# Redesigning a minibinder for a Ku C-terminal domain-containing protein

The target is a Ku C-terminal domain-containing protein.

Target sequence: MEVLRDRVDQEPVYASELVGVLVAVGREDEAWQEALRHRRWLGGPQWQTLLERRAVMHPEEVIQPYRDLVEQAILNSADKRRYRRAVALLAALRAAYQAAEEAAAFGRYLAEMRRGRAITYGWSPNTPTSLGFGVGRGAGMQTATALIIDGL

Starting binder: MPSSESRERIKRDLPRKVERLIAARGSADDVILDVILALAENPDFNPDDDDILDFLKDLLKKIKRKLS

Modelled complex:
Amino acid sequence: MEVLRDRVDQEPVYASELVGVLVAVGREDEAWQEALRHRRWLGGPQWQTLLERRAVMHPEEVIQPYRDLVEQAILNSADKRRYRRAVALLAALRAAYQAAEEAAAFGRYLAEMRRGRAITYGWSPNTPTSLGFGVGRGAGMQTATALIIDGL
Amino acid sequence: MPSSESRERIKRDLPRKVERLIAARGSADDVILDVILALAENPDFNPDDDDILDFLKDLLKKIKRKLS
Repeated sequence: MEVLRDRVDQEPVYASELVGVLVAVGREDEAWQEALRHRRWLGGPQWQTLLERRAVMHPEEVIQPYRDLVEQAILNSADKRRYRRAVALLAALRAAYQAAEEAAAFGRYLAEMRRGRAITYGWSPNTPTSLGFGVGRGAGMQTATALIIDGL
Repeated sequence: MPSSESRERIKRDLPRKVERLIAARGSADDVILDVILALAENPDFNPDDDDILDFLKDLLKKIKRKLS
């Protein structure tokens, strides 16, 4: 274990292997912490498996990661299955909010997403709905609005 | 069975929501997002139900055609 950890400290590409070994030997909390440190070195399937495992006892900790995945899925116009993927991730996110006893917060999150989508071209989420502001940036949904449709 | 009744409620209610959103002059992007969010918050929805996911796929195709 220490040899592999030393290797990851020098070459983060080995982070996936370290996390996998930590899970395999039952060191779940350490696996989670290493996954957080090296998130961008973990593939999507491994990351989602770790989220599913973590959600069992620590649902509050997977809420933000699932929100990130939902938003990434919706914005990925190259993914032919992005809406099916987004629906699956939203169901997992809802379950996490419910397990954390924060069911009302899920509804507020969906309302935030609807407000971001109610931004017509050129409006940001920090500005009242108006075509006169011309800004295509802000919370991660509004600049990808036209791209979300393309995957249908 | 309860899952069959749940499917029928979704298949009845989701198209009605689409018609209301189109009448409110929503863009196709806004209609599709609202539909996905409405399905995700619906307690009748089982994300492993391929029949509902295929229904959703067909509904989203209809929205795109109607608002294209």

All structures and binding effects here are computed predictions that only experiments could confirm.

## 1. Leu53→Ala

Leu53, in the binder's third helix, just grazes target Val87. The prediction for Leu53→Ala is that binding is sharply down. The variant has no reliable docking position, perhaps because leucine also supports the binder's own fold.

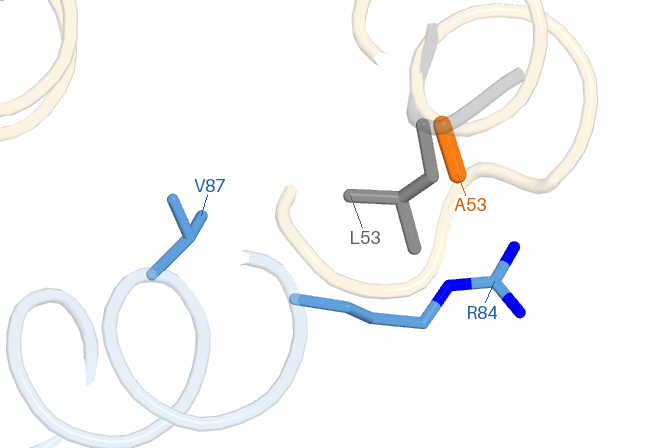
Leu53→Ala overlaid on the earlier pose, with the old side chain gray, the new one orange, and target Arg84 and Val87 blue. These views use one predicted model apiece and draw its polar contacts as dashes; the discussion ignores those that don't recur across predictions.

## 2. Ala40→Gly

Ala40, in the binder's second helix, rests on target Leu90 and hydrogen-bonds through its backbone to Arg94. Ala40→Gly improves predicted affinity and becomes the baseline.

Glycine only brushes the target, and the pose shifts. Binder Leu37 gains contact with target Leu90, and binder Pro47 with target Ala88, while binder Asn42 loses its backbone bond to Arg94. Removing a methyl group may let neighboring side chains settle better.

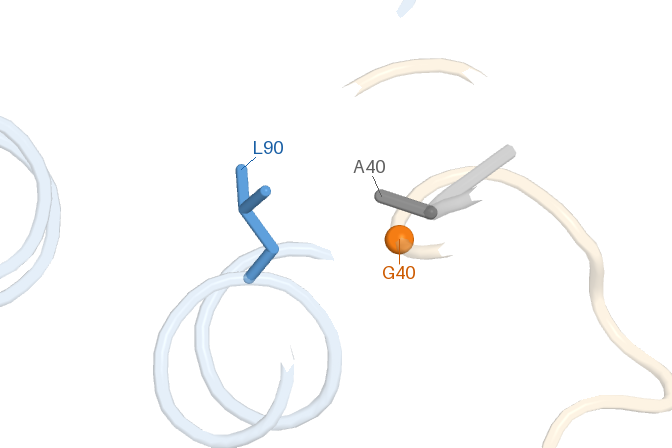
Ala40→Gly beside target Leu90.

## 3. Leu37→Ala

Binder Leu37, also in the second helix, nestles against target Leu90, Met113 and Arg114. With Leu37→Ala, predicted binding weakens greatly. No dependable pose emerges, suggesting that leucine's hydrophobic bulk anchors the helix.

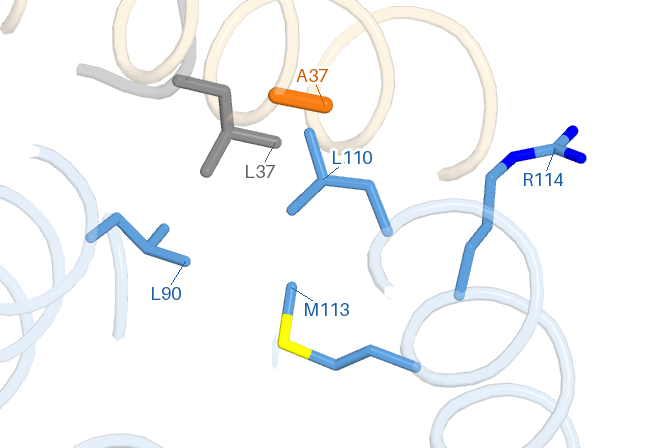
Leu37→Ala with target Leu90, Leu110, Met113 and Arg114.

## 4. Leu37→Val

Valine now replaces the same leucine, facing target Leu90, Met113 and Arg114. Against the baseline, Leu37→Val lowers computed affinity steeply, and the docking is again uncertain. Hydrophobicity alone seems insufficient: valine is shorter, and branching next to the backbone suits helices less well.

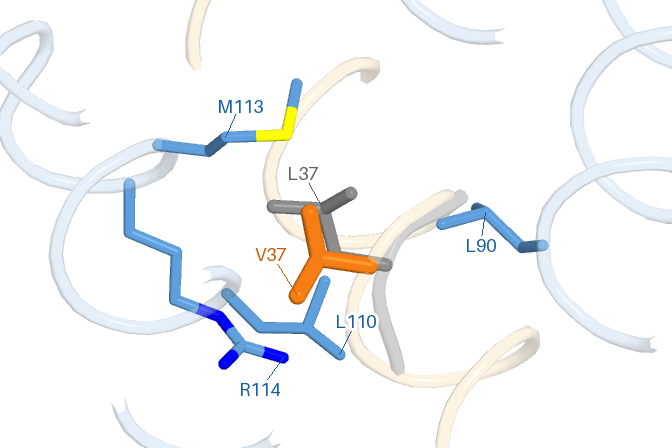
Leu37→Val overlaid on the earlier pose, with target Leu90, Leu110, Met113 and Arg114.

## 5. Asp29→Glu + Ala38→Thr

In the binder's second helix, Asp29 lies against target Ile148 and Ile149, while Ala38 skims target Arg114. The call for this pair is that predicted binding is up, and both changes carry forward.

Glu29 meets target Thr145, Ala146 and Ile149, and Thr38 hydrogen-bonds to Arg114. Offering arginine a hydroxyl plausibly helps, though this variant cannot separate the two changes.

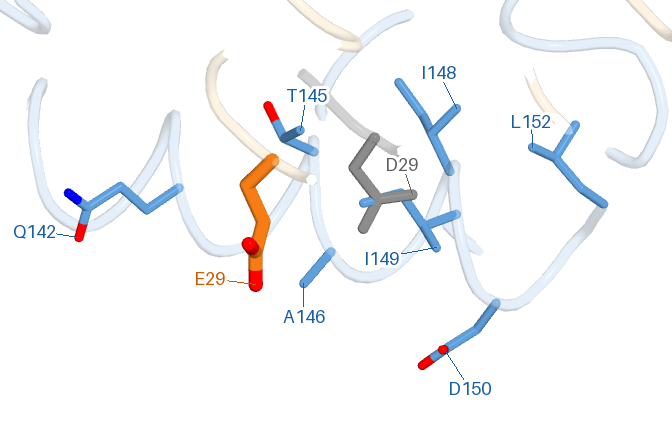
Asp29→Glu among target residues including Thr145, Ala146, Ile148 and Ile149.

## 6. Asp34→Asn + Leu60→Ile

Binder Asp34, in the second helix, forms a salt bridge with target Arg114. Leu60, in the third, contacts target Tyr83 and Leu152. Together the changes improve modelled affinity, giving a new baseline.

Asn34 holds Arg114 with a hydrogen bond, and Ile60 keeps only Tyr83. A charge at position 34 appears dispensable, but the contacts neither explain the gain nor show which change supplies it.

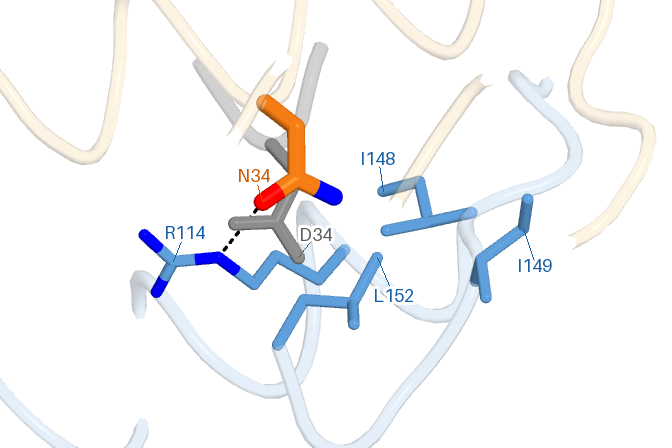
Asp34→Asn with target Arg114, Ile148, Ile149 and Leu152.

## 7. Leu37→Ala

In the updated binder, Leu37 still sits against target Leu90, Met113 and Arg114. With Leu37→Ala, binding is predicted to weaken severely. Alanine touches target Leu110, Met113 and Arg114 but misses Leu90, so reach probably matters.

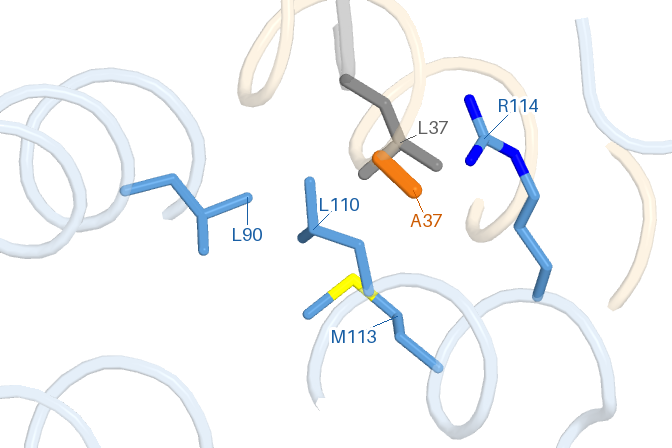
Leu37→Ala near target Leu90, Leu110, Met113 and Arg114.

## 8. Leu37→Ala + Gly40→Val

This variant shortens binder Leu37 and enlarges Gly40, which lightly touches target Val87, Leu90, Ala91 and Arg94. Relative to the baseline, the pair lowers expected affinity.

Ala37 again misses Leu90, while Val40 contacts target Leu90 and Phe106 and bonds through its backbone to Arg94. Binder Asn34 loses its hydrogen bond, and Leu39 and Pro47 lose packing contacts. The drop is milder than with Leu37→Ala alone, so valine may partly fill the vacated space.

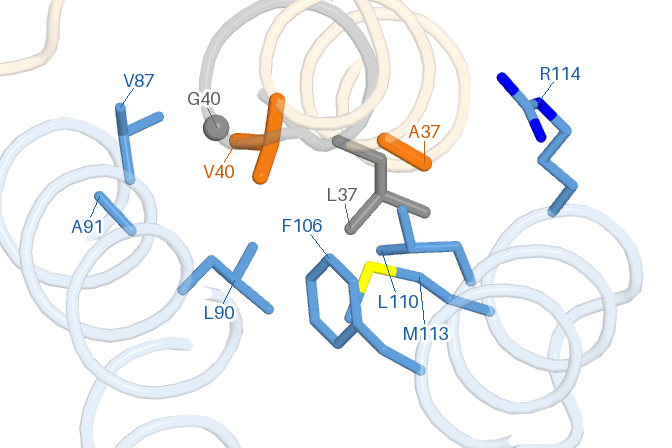
Leu37→Ala + Gly40→Val with target residues including Leu90, Phe106, Met113 and Arg114.

## 9. Gly26→Pro + Leu37→Ala

Gly26 occupies a binder loop with no lasting target contact, while Leu37 reaches target Leu90, Met113 and Arg114. The computed verdict is that binding is far down.

Pro26 stays off the target, and Ala37 meets only Leu110 and Arg114. The salt bridge from binder Asp50 to target Arg84 also disappears. Losing the leucine could be enough to explain the result.

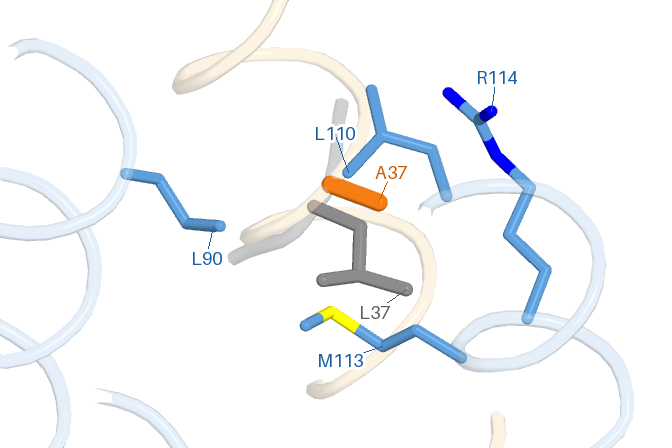
Leu37→Ala beside target Leu90, Leu110, Met113 and Arg114.

## 10. Leu53→Met + Lys66→Glu

In the binder's third helix, Leu53 now leans on target Arg84, and Lys66 has no regular target partner. This pair weakens predicted affinity.

Met53 reaches both Arg84 and Val87 on the target, while Glu66 remains unengaged. Methionine's flexibility or the charge reversal might outweigh the added contact.

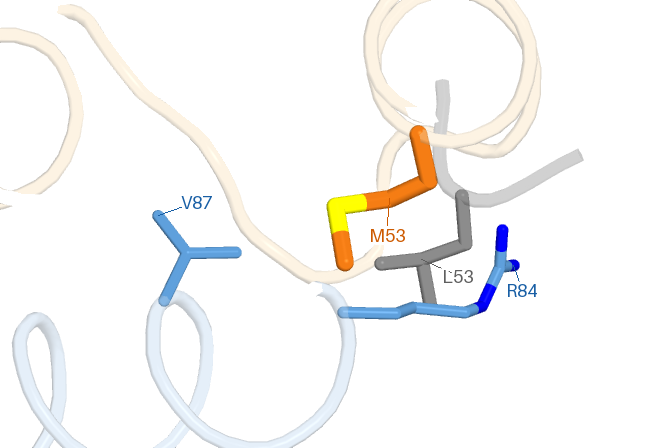
Leu53→Met with target Arg84 and Val87.

## 11. Leu21→Phe

Leu21, in the binder's first helix, makes no consistent contact with the target. With Leu21→Phe, modelled binding weakens.

Phenylalanine makes none either, and a potentially repulsive approach between binder Lys17 and target Arg114 disappears. The contacts don't explain the loss, though the larger ring might disturb the binder's helix packing.

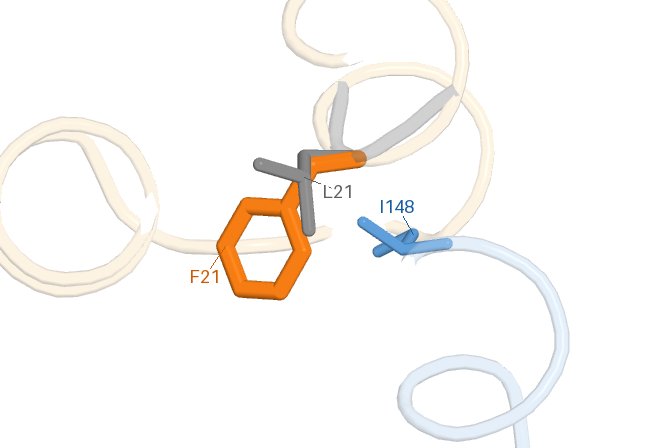
Leu21→Phe with target Ile148, the old binder overlaid on the new pose.

## 12. Glu8→Arg + Leu37→Ala

Glu8, in the binder's first helix, lies outside the interface, whereas Leu37 engages target Leu90, Met113 and Arg114. Compared with the baseline, the pair lowers predicted affinity sharply. Arg8 finds no target partner, and Ala37 trades Leu90 for Leu110, so the charge reversal apparently offers no rescue.

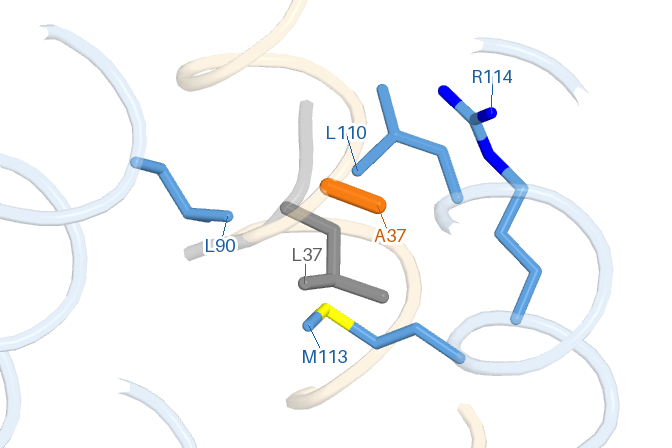
Leu37→Ala facing target Leu90, Leu110, Met113 and Arg114.

## 13. Asp30→Ser + Leu37→Ala

The same leucine change now accompanies one at Asp30, which grazes target Leu147 from the binder's second helix. The prediction here is that binding is down.

The pose shifts, Ser30 brushes target Arg114, and Ala37 still lacks Leu90. Serine may soften the penalty seen with Leu37→Ala alone, although the contacts don't reveal how.

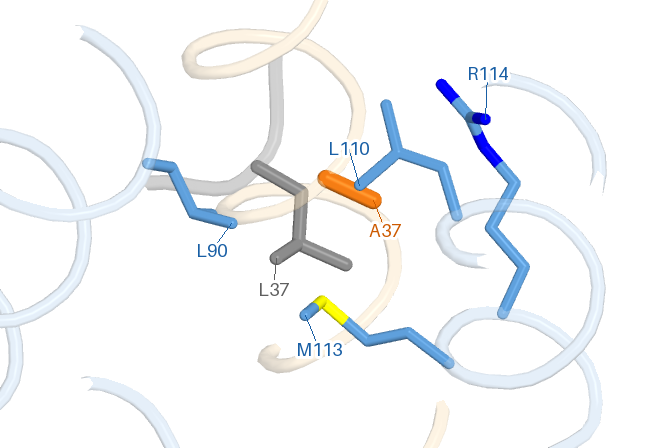
Leu37→Ala alongside target Leu90, Leu110, Met113 and Arg114.

## 14. Asn42→Gln

Asn42, in the loop after the binder's second helix, makes glancing contact with target Arg94. Asn42→Gln weakens computed affinity. The binder moves and Gln42 lies against target Leu152, so the longer side chain may encourage a less favorable placement.

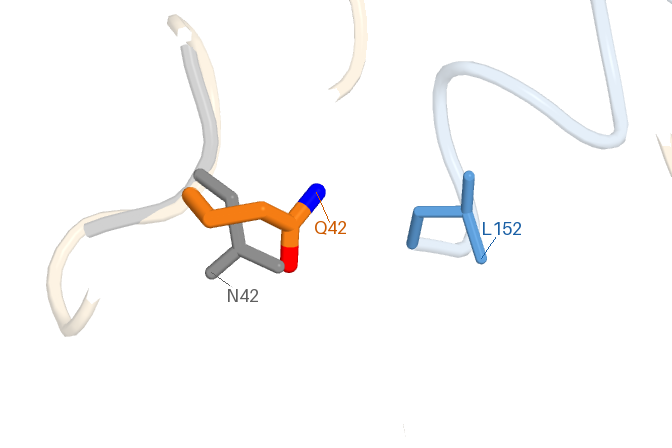
Asn42→Gln with target Leu152, the old binder overlaid on the new pose.

## 15. Ser27→Glu

Ser27, in the loop before the binder's second helix, has no persistent target contact. With Ser27→Glu, binding is expected to weaken. Glu27 gains no partner, but the pose shifts and binder Leu39 comes off target Val87, suggesting an indirect effect.

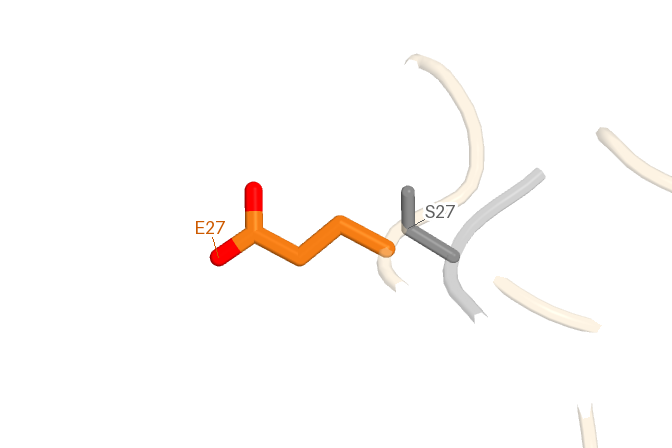
Ser27→Glu, with no target residue near enough to draw.

## 16. Asp30→Pro + Thr38→Ala

Binder Asp30 skims target Leu147, and binder Thr38 hydrogen-bonds to target Arg114. Against the baseline, changing both lowers predicted affinity greatly.

Pro30 has no stable target contact, Ala38 merely grazes Arg114, and binder Leu39 loses target Val87. The missing hydroxyl, proline's constraint on the helix backbone, or both could be responsible.

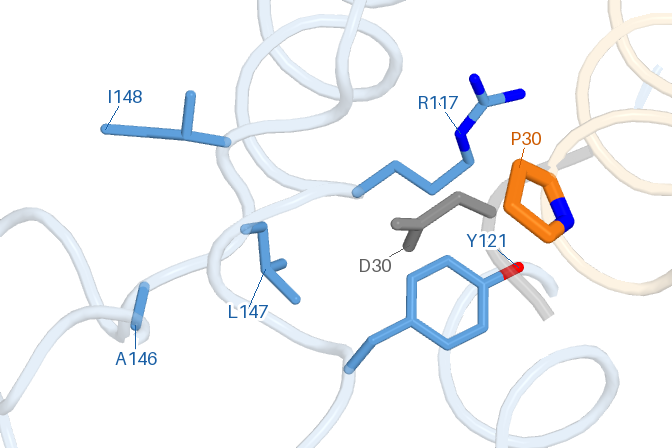
Asp30→Pro with target Arg117, Tyr121, Ala146, Leu147 and Ile148.

## 17. Glu29→Asp

Binder Glu29 has no sustained target contact in the current baseline, and this change restores the original aspartate. The call for Glu29→Asp is that predicted binding is about flat, so Glu29 stays.

The pose shifts, and Asp29 brushes target Leu152. Either acid seems acceptable, hinting that Thr38 mattered more in variant 5, though the background has since changed.

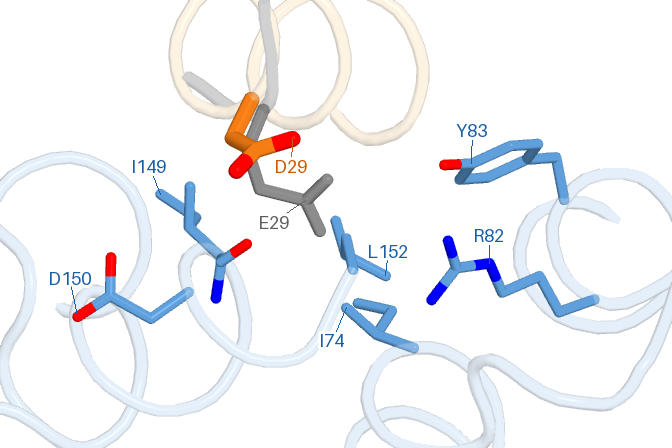
Glu29→Asp among target residues including Tyr83, Ile149 and Leu152.

## The resulting design

The best design is variant 6, carrying Asp29→Glu + Asp34→Asn + Ala38→Thr + Ala40→Gly + Leu60→Ile. It is predicted to bind far better than the start, with a confidently modelled interface.

Final binder: MPSSESRERIKRDLPRKVERLIAARGSAEDVILNVILTLGENPDFNPDDDDILDFLKDLIKKIKRKLS

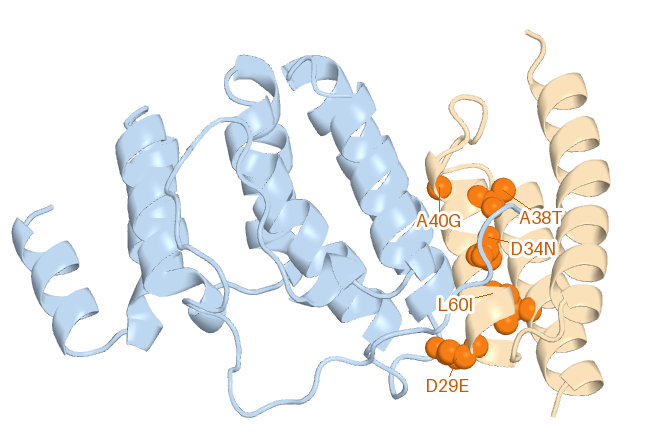
The final complex, with the target pale blue, the binder pale orange and the changed side chains as orange spheres.

## What this target wants

The predictions favor a hydrophobic binder face laid across the target's helices. Its best-supported requirement is leucine at position 37, reaching target Leu90, Met113 and Arg114, with glycine preferred over alanine nearby at 40. Binder Ile32, Ile36 and Ile60 cover target Tyr83, while binder Ile36, Leu39, Phe45 and Leu56 surround target Val87, although most of these positions go untested.

Polar partners for the target's arginines complete the modelled interface. Arg114 takes hydrogen bonds from binder Asn34 and Thr38 and a salt bridge from Glu41. Target Arg84 pairs with binder Asp50 and Asp54 and rests against Leu53.

The predictions disfavor shortening binder Leu37 or Leu53, lengthening Asn42, and combining proline at 30 with alanine at 38. They also favor keeping binder Leu21 over phenylalanine and Ser27 over glutamate, even though neither position steadily touches the target.